Scientist: What is the target, and where does the binder sit?

Colleague: It is a co-chaperone DjlA N-terminal domain-containing protein from an unclassified Quinella. An 88-residue minibinder lies across helices and loops that mix acidic and hydrophobic side chains. All structures and binding outcomes here are computed, not measured.

Scientist: The target sequence is: MFIAGLSKEQQEKFLNLAYTMVYADGRLDEREQLLFTGYSVEVDPSIDMTQVHAVDYAETLAAFDECSVADKQKIFFELYAIALVDESYPESEKVLVELAKERFQISDDKMAAMRAAFENFCDAYKKLVKVVVE

The starting binder is: MSKQEKYLVSFLERNPGMSSDSLIEVVVLKAAARRRRREANGEEDEDEDDEESLLAYDANGNPLSAQEQVDLARKAYSIYMREKAKNQ

The predicted pose of the binder on its target:
């Protein structure tokens, strides 16, 4: 996970972007709660996860305009990974990923490379789990 | 203008300064929320023709695609901006 290298302020904004993507009716399902539990391990421990809330997604993306290309790519990937694994809101998440892609100027080739690498990582992890647990 | 376009133009009038990307976000998130509420309640969500249903479903009750929602938002934003420019 790549959010650990971001500043605390950037981590807080990322958490609110992620929440906005998965938040539909004021509740997170069990899989979405596990996602945020994972983030809580990586972010600055002083961040109060109970303060994570929905935001204007497009305006919050603009707050990263002054970030390096590398940091934008990290943030984009983490948002994209949500859409790749979360089945609750596939169409809205796709649109929000496209807004981030445009804002951060992520090329089609870079996005495709991220997806392919992530899918390979997930496949390898599943094989490891089978060996360890079964 | 369609009912969906009238609703979104009115929404923009109530939220001056909103970007087209913010409107797109609003449309897709409201539509997703409306669909989730309907699935949770089955068919018995009897809030009449709520405005979120205009963003989530077509006249036949079929879900709007993500592209249809984006296209609707962009069209409404374009209409709003043309009318604003005429009134300057």
């Amino acid at each position: 996970m790549f959010i650990a290298g971001l500043s605390k302020e950037q981590q807080e904004k990322f958490l609110n972007l992620a929440y906005t993507m998965v938040y539909a009716d004021g509740r997170l399902d069990e899989r979405e709660q596990l996602l945020f539990t994972g983030y809580s391990v990586e972010v600055d421990p002083s961040i109060d996860m109970t303060q994570v809330h929905a935001v204007d997604y497009a305006e919050t993306l603009a707050a990263f305009d002054e970030c390096s290309v590398a940091d934008k790519q990290k943030i984009f990937f983490e948002l994209y990974a949500i859409a790749l694994v979360d089945e609750s809101y596939p169409e809205s998440e796709k649109v929000l990923v496209e807004l981030a892609k445009e804002r951060f100027q992520i090329s089609d080739d870079k996005m495709a490379a991220m997806r392919a690498a992530f899918e390979n990582f997930c496949d390898a992890y599943k094989k490891l789990v089978k060996v360890v647990v079964e | 203008m369609s009912k969906q376009e009238k609703y979104l133009v009115s929404f923009l009038e109530r939220n001056p300064g909103m970007s087209s990307d913010s409107l797109i976000e609003v449309v897709v998130l409201k539509a997703a929320a409306r669909r989730r509420r309907r699935e949770a309640n089955g068919e018995e969500d009897e809030d009449e023709d709520d405005e979120e249903s205009l963003l989530a479903y077509d006249a036949n009750g079929n879900p709007l695609s993500a592209q249809e929602q984006v296209d609707l938002a962009r069209k409404a934003y374009s209409i709003y901006m043309r009318e604003k420019a005429k009134n300057q």

How do they meet?

Colleague: Mostly through binder helix 2, which runs from target Asp56 and Leu99 to the loop around target Asp25. Binder helix 4 rests against target Glu91 and Val95.

Scientist: Is binding enhanced by the binder edits Ala32→Ile/Ser65→Arg?

Colleague: No, predicted binding is greatly diminished. Ala32, in helix 2, grazes target Tyr89 and Ser92, while Ser65, in a loop, grazes target Glu91. The candidate has no reliable placement, so its contacts are unknown. Branched isoleucine may fit poorly, but either edit could be responsible.

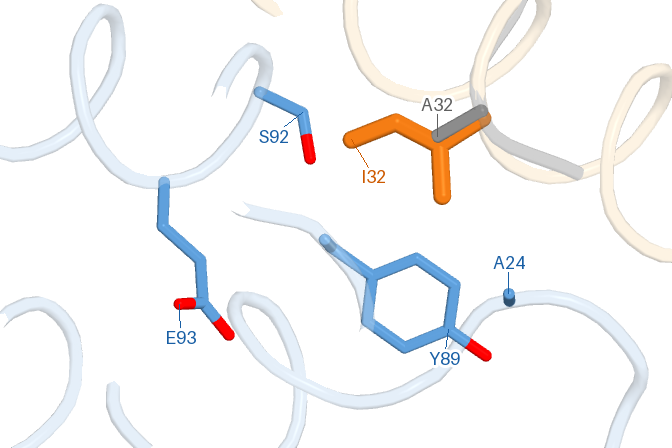
Ala32→Ile overlaid on the earlier pose near target Tyr89 and Ser92, with the old side chain gray, the new one orange and target residues blue. The close-ups each come from a single predicted structure, whose polar contacts are dashed; the discussion ignores those that don't recur across predictions.

Scientist: Would Glu25→Ile/Ala66→Tyr make a stronger or weaker candidate?

Colleague: Far weaker, the prediction suggests, with no settled pose. Glu25, in helix 2, hydrogen-bonds to the backbone of target Tyr57 and Ala58, which isoleucine's side chain cannot do. Ala66, in helix 4, lies against target Glu91 and bonds to it through its own backbone, an approach tyrosine might disturb.

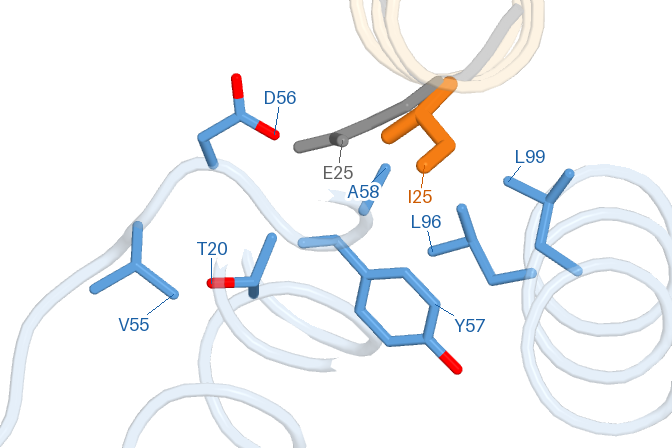
Glu25→Ile overlaid on the earlier pose near target Asp56, Tyr57 and Ala58.

Scientist: What's the verdict on Ala33→Leu/Ala66→Leu?

Colleague: Unfavourable, with much weaker predicted binding. These alanines nestle against target Ala24 and Glu91, respectively. Leucines might push the helices away, though no dependable complex emerges to confirm that.

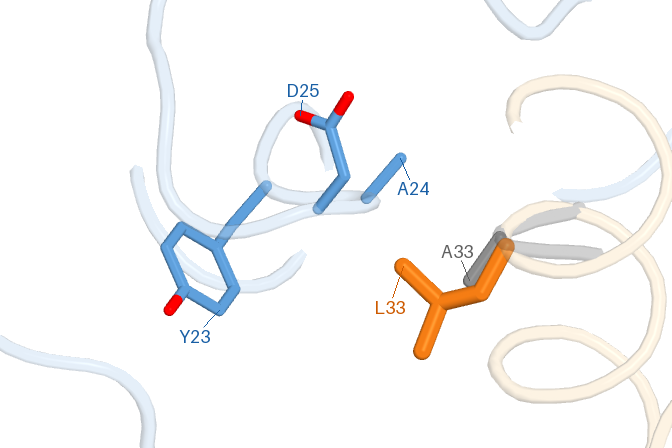
Ala33→Leu overlaid on the earlier pose beside target Tyr23, Ala24 and Asp25.

Scientist: Does Ser22→Glu/Ala32→Ser make the association less stable?

Colleague: Yes, far less stable as modelled, and the placement is uncertain. Ser22, in helix 2, hydrogen-bonds to target Asp56. Glutamate would bring like charges together there, a plausible penalty that cannot be separated from the effect of Ser32.

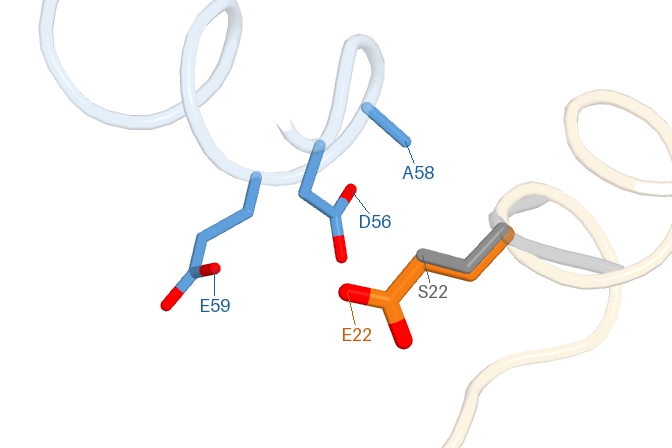
Ser22→Glu near target Asp56, Ala58 and Glu59.

Scientist: Is Ala32→Gln/Ser65→Thr an improvement or a regression?

Colleague: A regression in predicted binding. Both original residues only brush the target, and the candidate lacks a trustworthy pose, so contacts don't explain the decline.

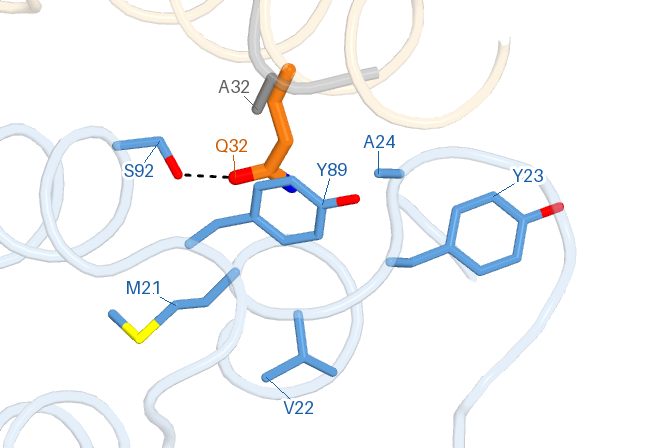
Ala32→Gln near target Met21, Tyr23, Tyr89 and Ser92.

Scientist: Is binding enhanced by Ala33→Tyr/Ala66→Val?

Colleague: No, it is expected to fall sharply, and no clear arrangement emerges. The binder again gains bulk opposite target Ala24 and Glu91. Valine also suits helices less well than alanine, which may contribute.

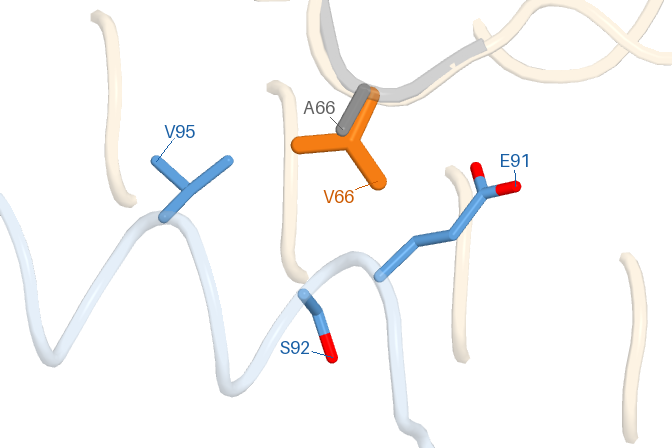
Ala66→Val overlaid on the earlier pose beside target Glu91, Ser92 and Val95.

Scientist: Would Ala32→Arg/Ser78→Glu be stronger or weaker?

Colleague: Stronger, by prediction, so it replaces the starting binder as the working design. Where alanine hardly reaches, Arg32 hydrogen-bonds to the backbone of target Thr20, Met21 and Tyr23, bonds to Ser92, and leans against Ala24 and Tyr89. Arginine's long, positive side chain suits a cluster of backbone oxygens. Binder Arg36 also gains a bond to target Asp25's backbone, although Glu25 and Leu29 lose packing against target Leu96, as does Ala33 against target Ala24. Position 78, in helix 4, has no lasting target contact either way, making Arg32 the likelier contributor, though it isn't tested alone.

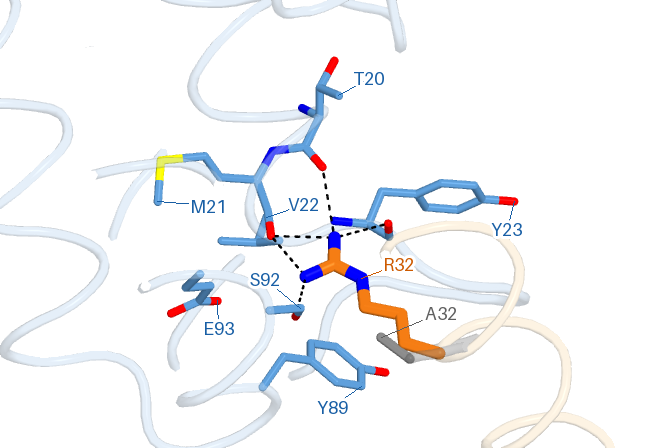
Ala32→Arg among target Thr20, Met21, Tyr23, Tyr89 and Ser92.

Scientist: What's the verdict on Glu25→Gln/Arg37→Asn?

Colleague: Favourable: predicted binding improves, and both edits enter the working design. Gln25 still lies against target Asp56 and Tyr57 and bonds to Tyr57's backbone, but loses the bond to Ala58. Removing a negative charge beside Asp56 may outweigh that. Position 37, in helix 2, only skims target Asp25 before and after, while binder Arg32 loses its packing against target Ala24.

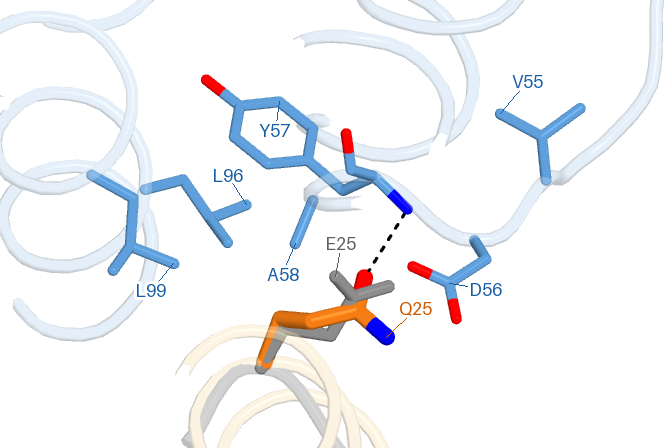
Glu25→Gln beside target Asp56, Tyr57 and Ala58.

Scientist: Does Gln25→Tyr/Arg32→Ala make the association less stable?

Colleague: Yes, computed stability drops steeply, with no convincing pose. Alanine cannot supply Arg32's hydrogen bonds. Yet the starting binder docks with Ala32, so bulky Tyr25 may also disrupt the fit beside target Tyr57.

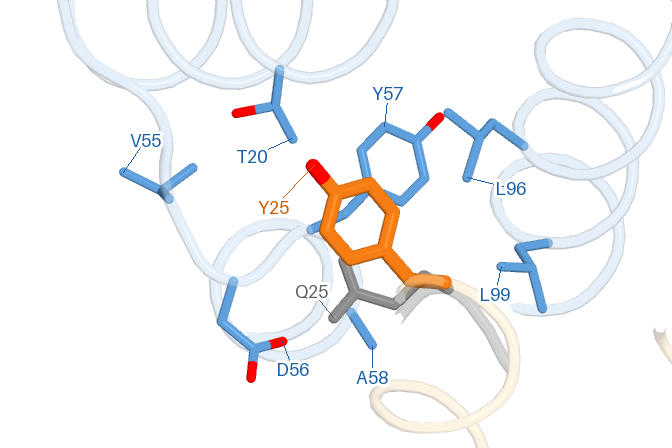
Gln25→Tyr near target Asp56, Tyr57 and Leu96.

Scientist: Is Arg36→Lys/Ala66→Tyr an improvement or a regression over the working design?

Colleague: A large predicted regression. Arg36, in helix 2, now just rests against target Ala24. Lysine keeps that contact, meets target Asp25 and hydrogen-bonds to Tyr89. Tyr66 still touches target Glu91 but loses the backbone bond, and binder Ile24 loses its packing against target Leu99. Those losses may outweigh the gains.

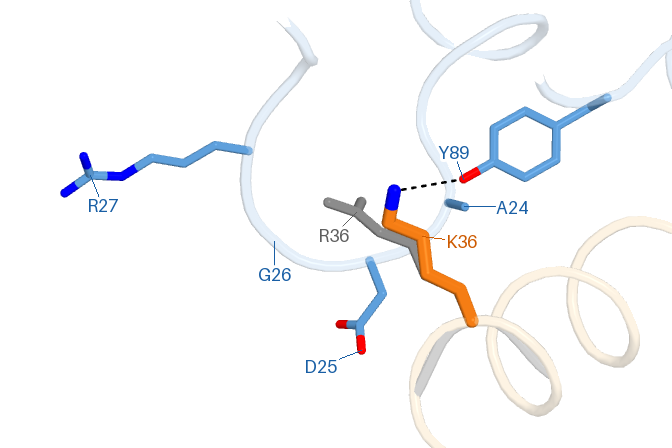
Arg36→Lys near target Ala24, Asp25 and Tyr89.

Scientist: Is binding enhanced by Arg32→Glu/Ala66→Val?

Colleague: No, modelled binding is greatly diminished, and the position is unresolved. Glutamate cannot donate Arg32's hydrogen bonds and would face target backbone oxygens with a negative charge. Valine may additionally crowd target Glu91.

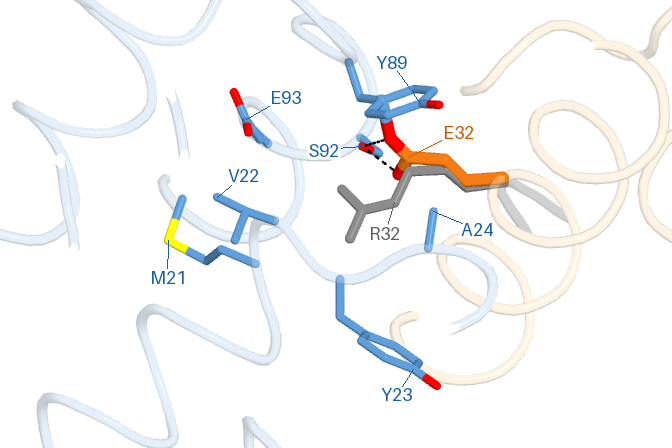
Arg32→Glu near target Met21, Tyr23, Ser92 and Glu93.

Scientist: Would Ile24→Glu/Ala66→Pro be stronger or weaker?

Colleague: Much weaker in the prediction, with no credible docking. Ile24, in helix 2, makes a hydrophobic contact with target Leu99 that glutamate would suit poorly. Proline lacks the backbone hydrogen that Ala66 presumably offers target Glu91.

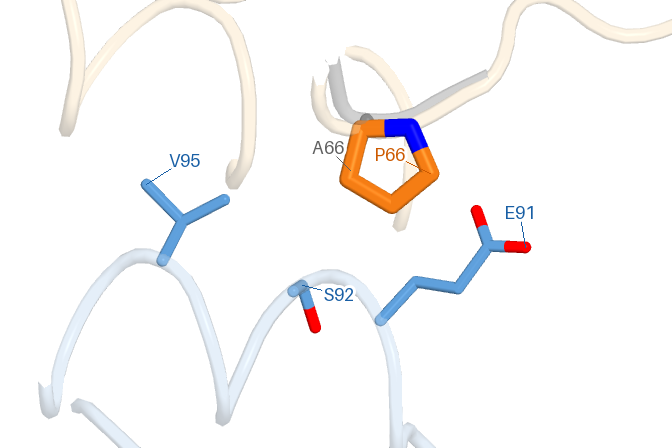
Ala66→Pro overlaid on the earlier pose near target Glu91, Ser92 and Val95.

Scientist: What's the verdict on Ile24→Thr/Ala66→Leu?

Colleague: Unfavourable, with far weaker computed binding. Thr24 only grazes target Val95 and Leu99. Leu66 spreads across target Glu91, Ser92 and Val95 but loses the backbone bond. Elsewhere, contacts shift both ways: binder Gln25 gains a bond to target Val55's backbone, for example, while Arg36 loses packing against target Ala24. The added contacts apparently don't compensate.

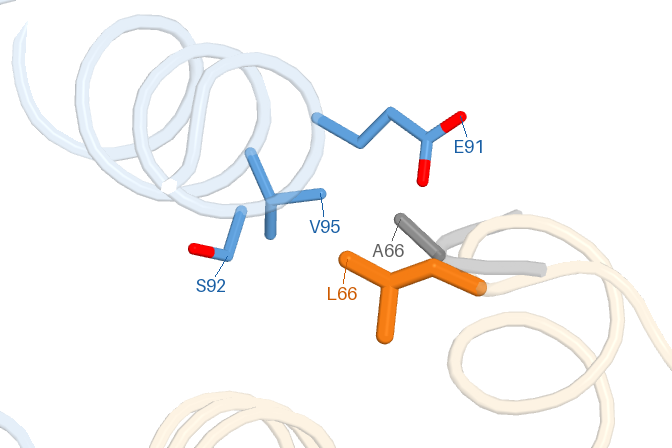
Ala66→Leu beside target Glu91, Ser92 and Val95.

Scientist: Does Arg32→Phe/Arg36→Val make the association less stable?

Colleague: Yes, it is predicted to be far less stable, without a well-defined pose. Phenylalanine cannot reproduce Arg32's hydrogen bonds, and valine may not reach target Ala24. Both remove positive charge near an acidic loop.

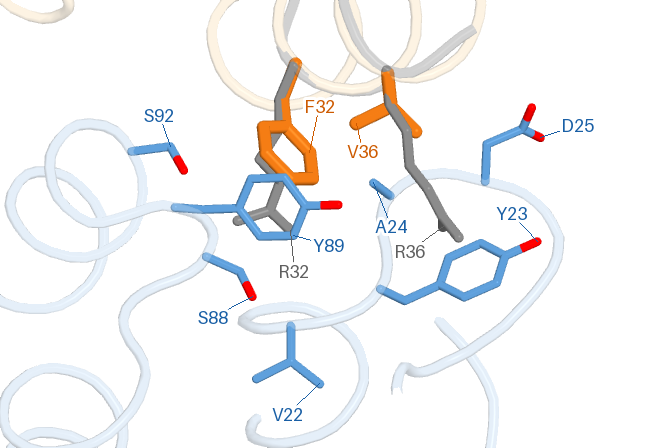
Arg32→Phe/Arg36→Val overlaid on the earlier pose near target Ala24, Asp25 and Tyr89.

Scientist: Is Ile24→Leu/Ser65→Asp an improvement or a regression?

Colleague: A large regression in modelled binding. Leu24 contacts target Val95 instead of Leu99, and binder Val70 loses its packing against Val95, although Gln25 gains a bond to target Ala58's backbone. Asp65, like serine, only brushes target Glu91, but carries a like charge. Altered packing, repulsion or both could be responsible.

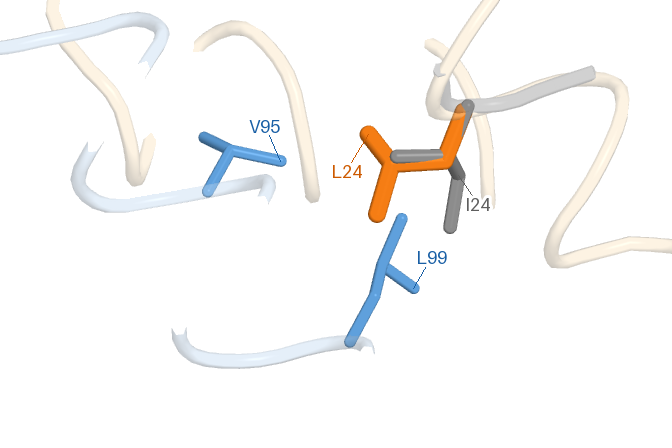
Ile24→Leu near target Val95 and Leu99.

Scientist: Is binding enhanced by Ala33→Arg/Asn37→Arg?

Colleague: Yes, predicted binding is enhanced, and both join the working design. Faint contacts become firmer: Arg33 lies against target Ala24, and the restored Arg37 forms a salt bridge with target Asp25. Binder Arg32 also regains its packing against Ala24. Positive charge seems to suit this loop, and position 33 evidently has room for a long, flexible side chain. Since Arg37 only skims Asp25 earlier, the pair may cooperate.

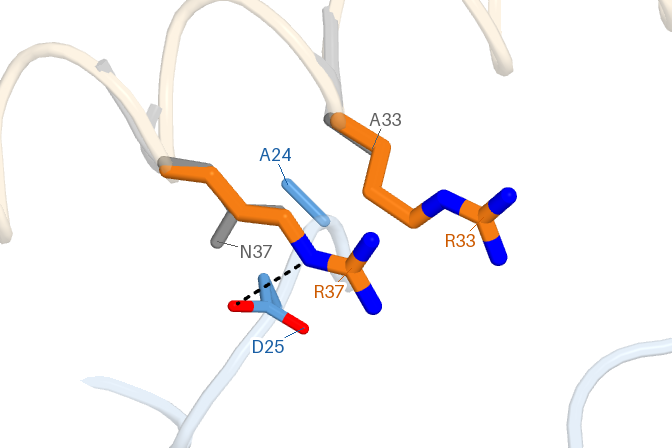
Ala33→Arg/Asn37→Arg beside target Ala24 and Asp25.

Scientist: Would Arg32→His/Ala66→Leu be stronger or weaker?

Colleague: Far weaker, as predicted, with no reliable placement, so the working design stands. Histidine is shorter than arginine and mostly neutral, so it probably cannot bridge the target's backbone and Ser92. Leucine may again cost the bond to target Glu91.

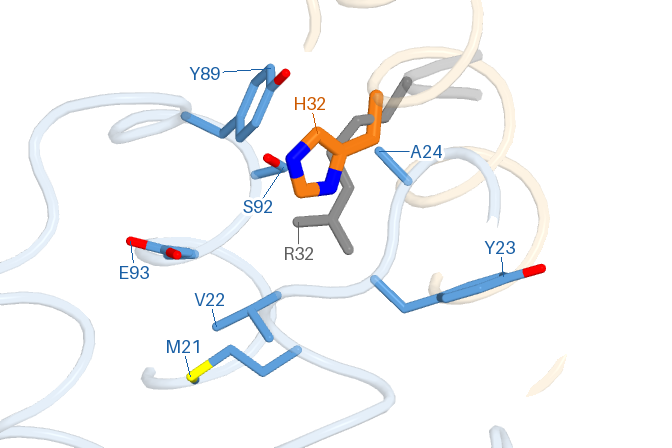
Arg32→His near target Met21, Tyr23, Tyr89 and Ser92.

Scientist: Which design is best overall?

Colleague: The one carrying Glu25→Gln/Ala32→Arg/Ala33→Arg/Ser78→Glu, with position 37 back at its original arginine. It has a confidently modelled interface and far better predicted binding than the start.

Its sequence is: MSKQEKYLVSFLERNPGMSSDSLIQVVVLKARRRRRRREANGEEDEDEDDEESLLAYDANGNPLSAQEQVDLARKAYEIYMREKAKNQ

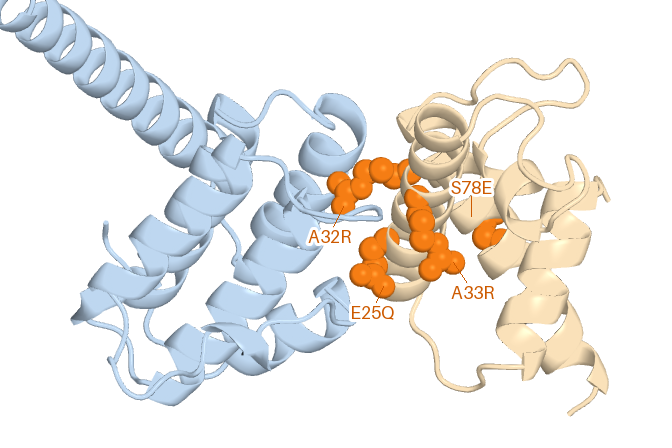
The final complex, with the target pale blue, the binder pale orange and side chains that differ from the start as orange spheres.

Scientist: What does this target want from a binder?

Colleague: The predictions favour arginine at binder position 32, reaching the target backbone around Thr20 to Tyr23, with arginines at 33, 36 and 37 facing target Ala24 and Asp25. Beside target Asp56, they favour neutral, polar Ser22 and Gln25. Binder Ile24, Val28 and Val70 provide hydrophobic partners around target Val95 and Leu99, while small Ala66 keeps its backbone bonded to target Glu91.

Because the edits come in pairs, individual preferences remain inferences. Still, the predictions argue against replacing Arg32 or Ile24, enlarging Ala66, or adding acidic side chains beside target Asp56 and Glu91.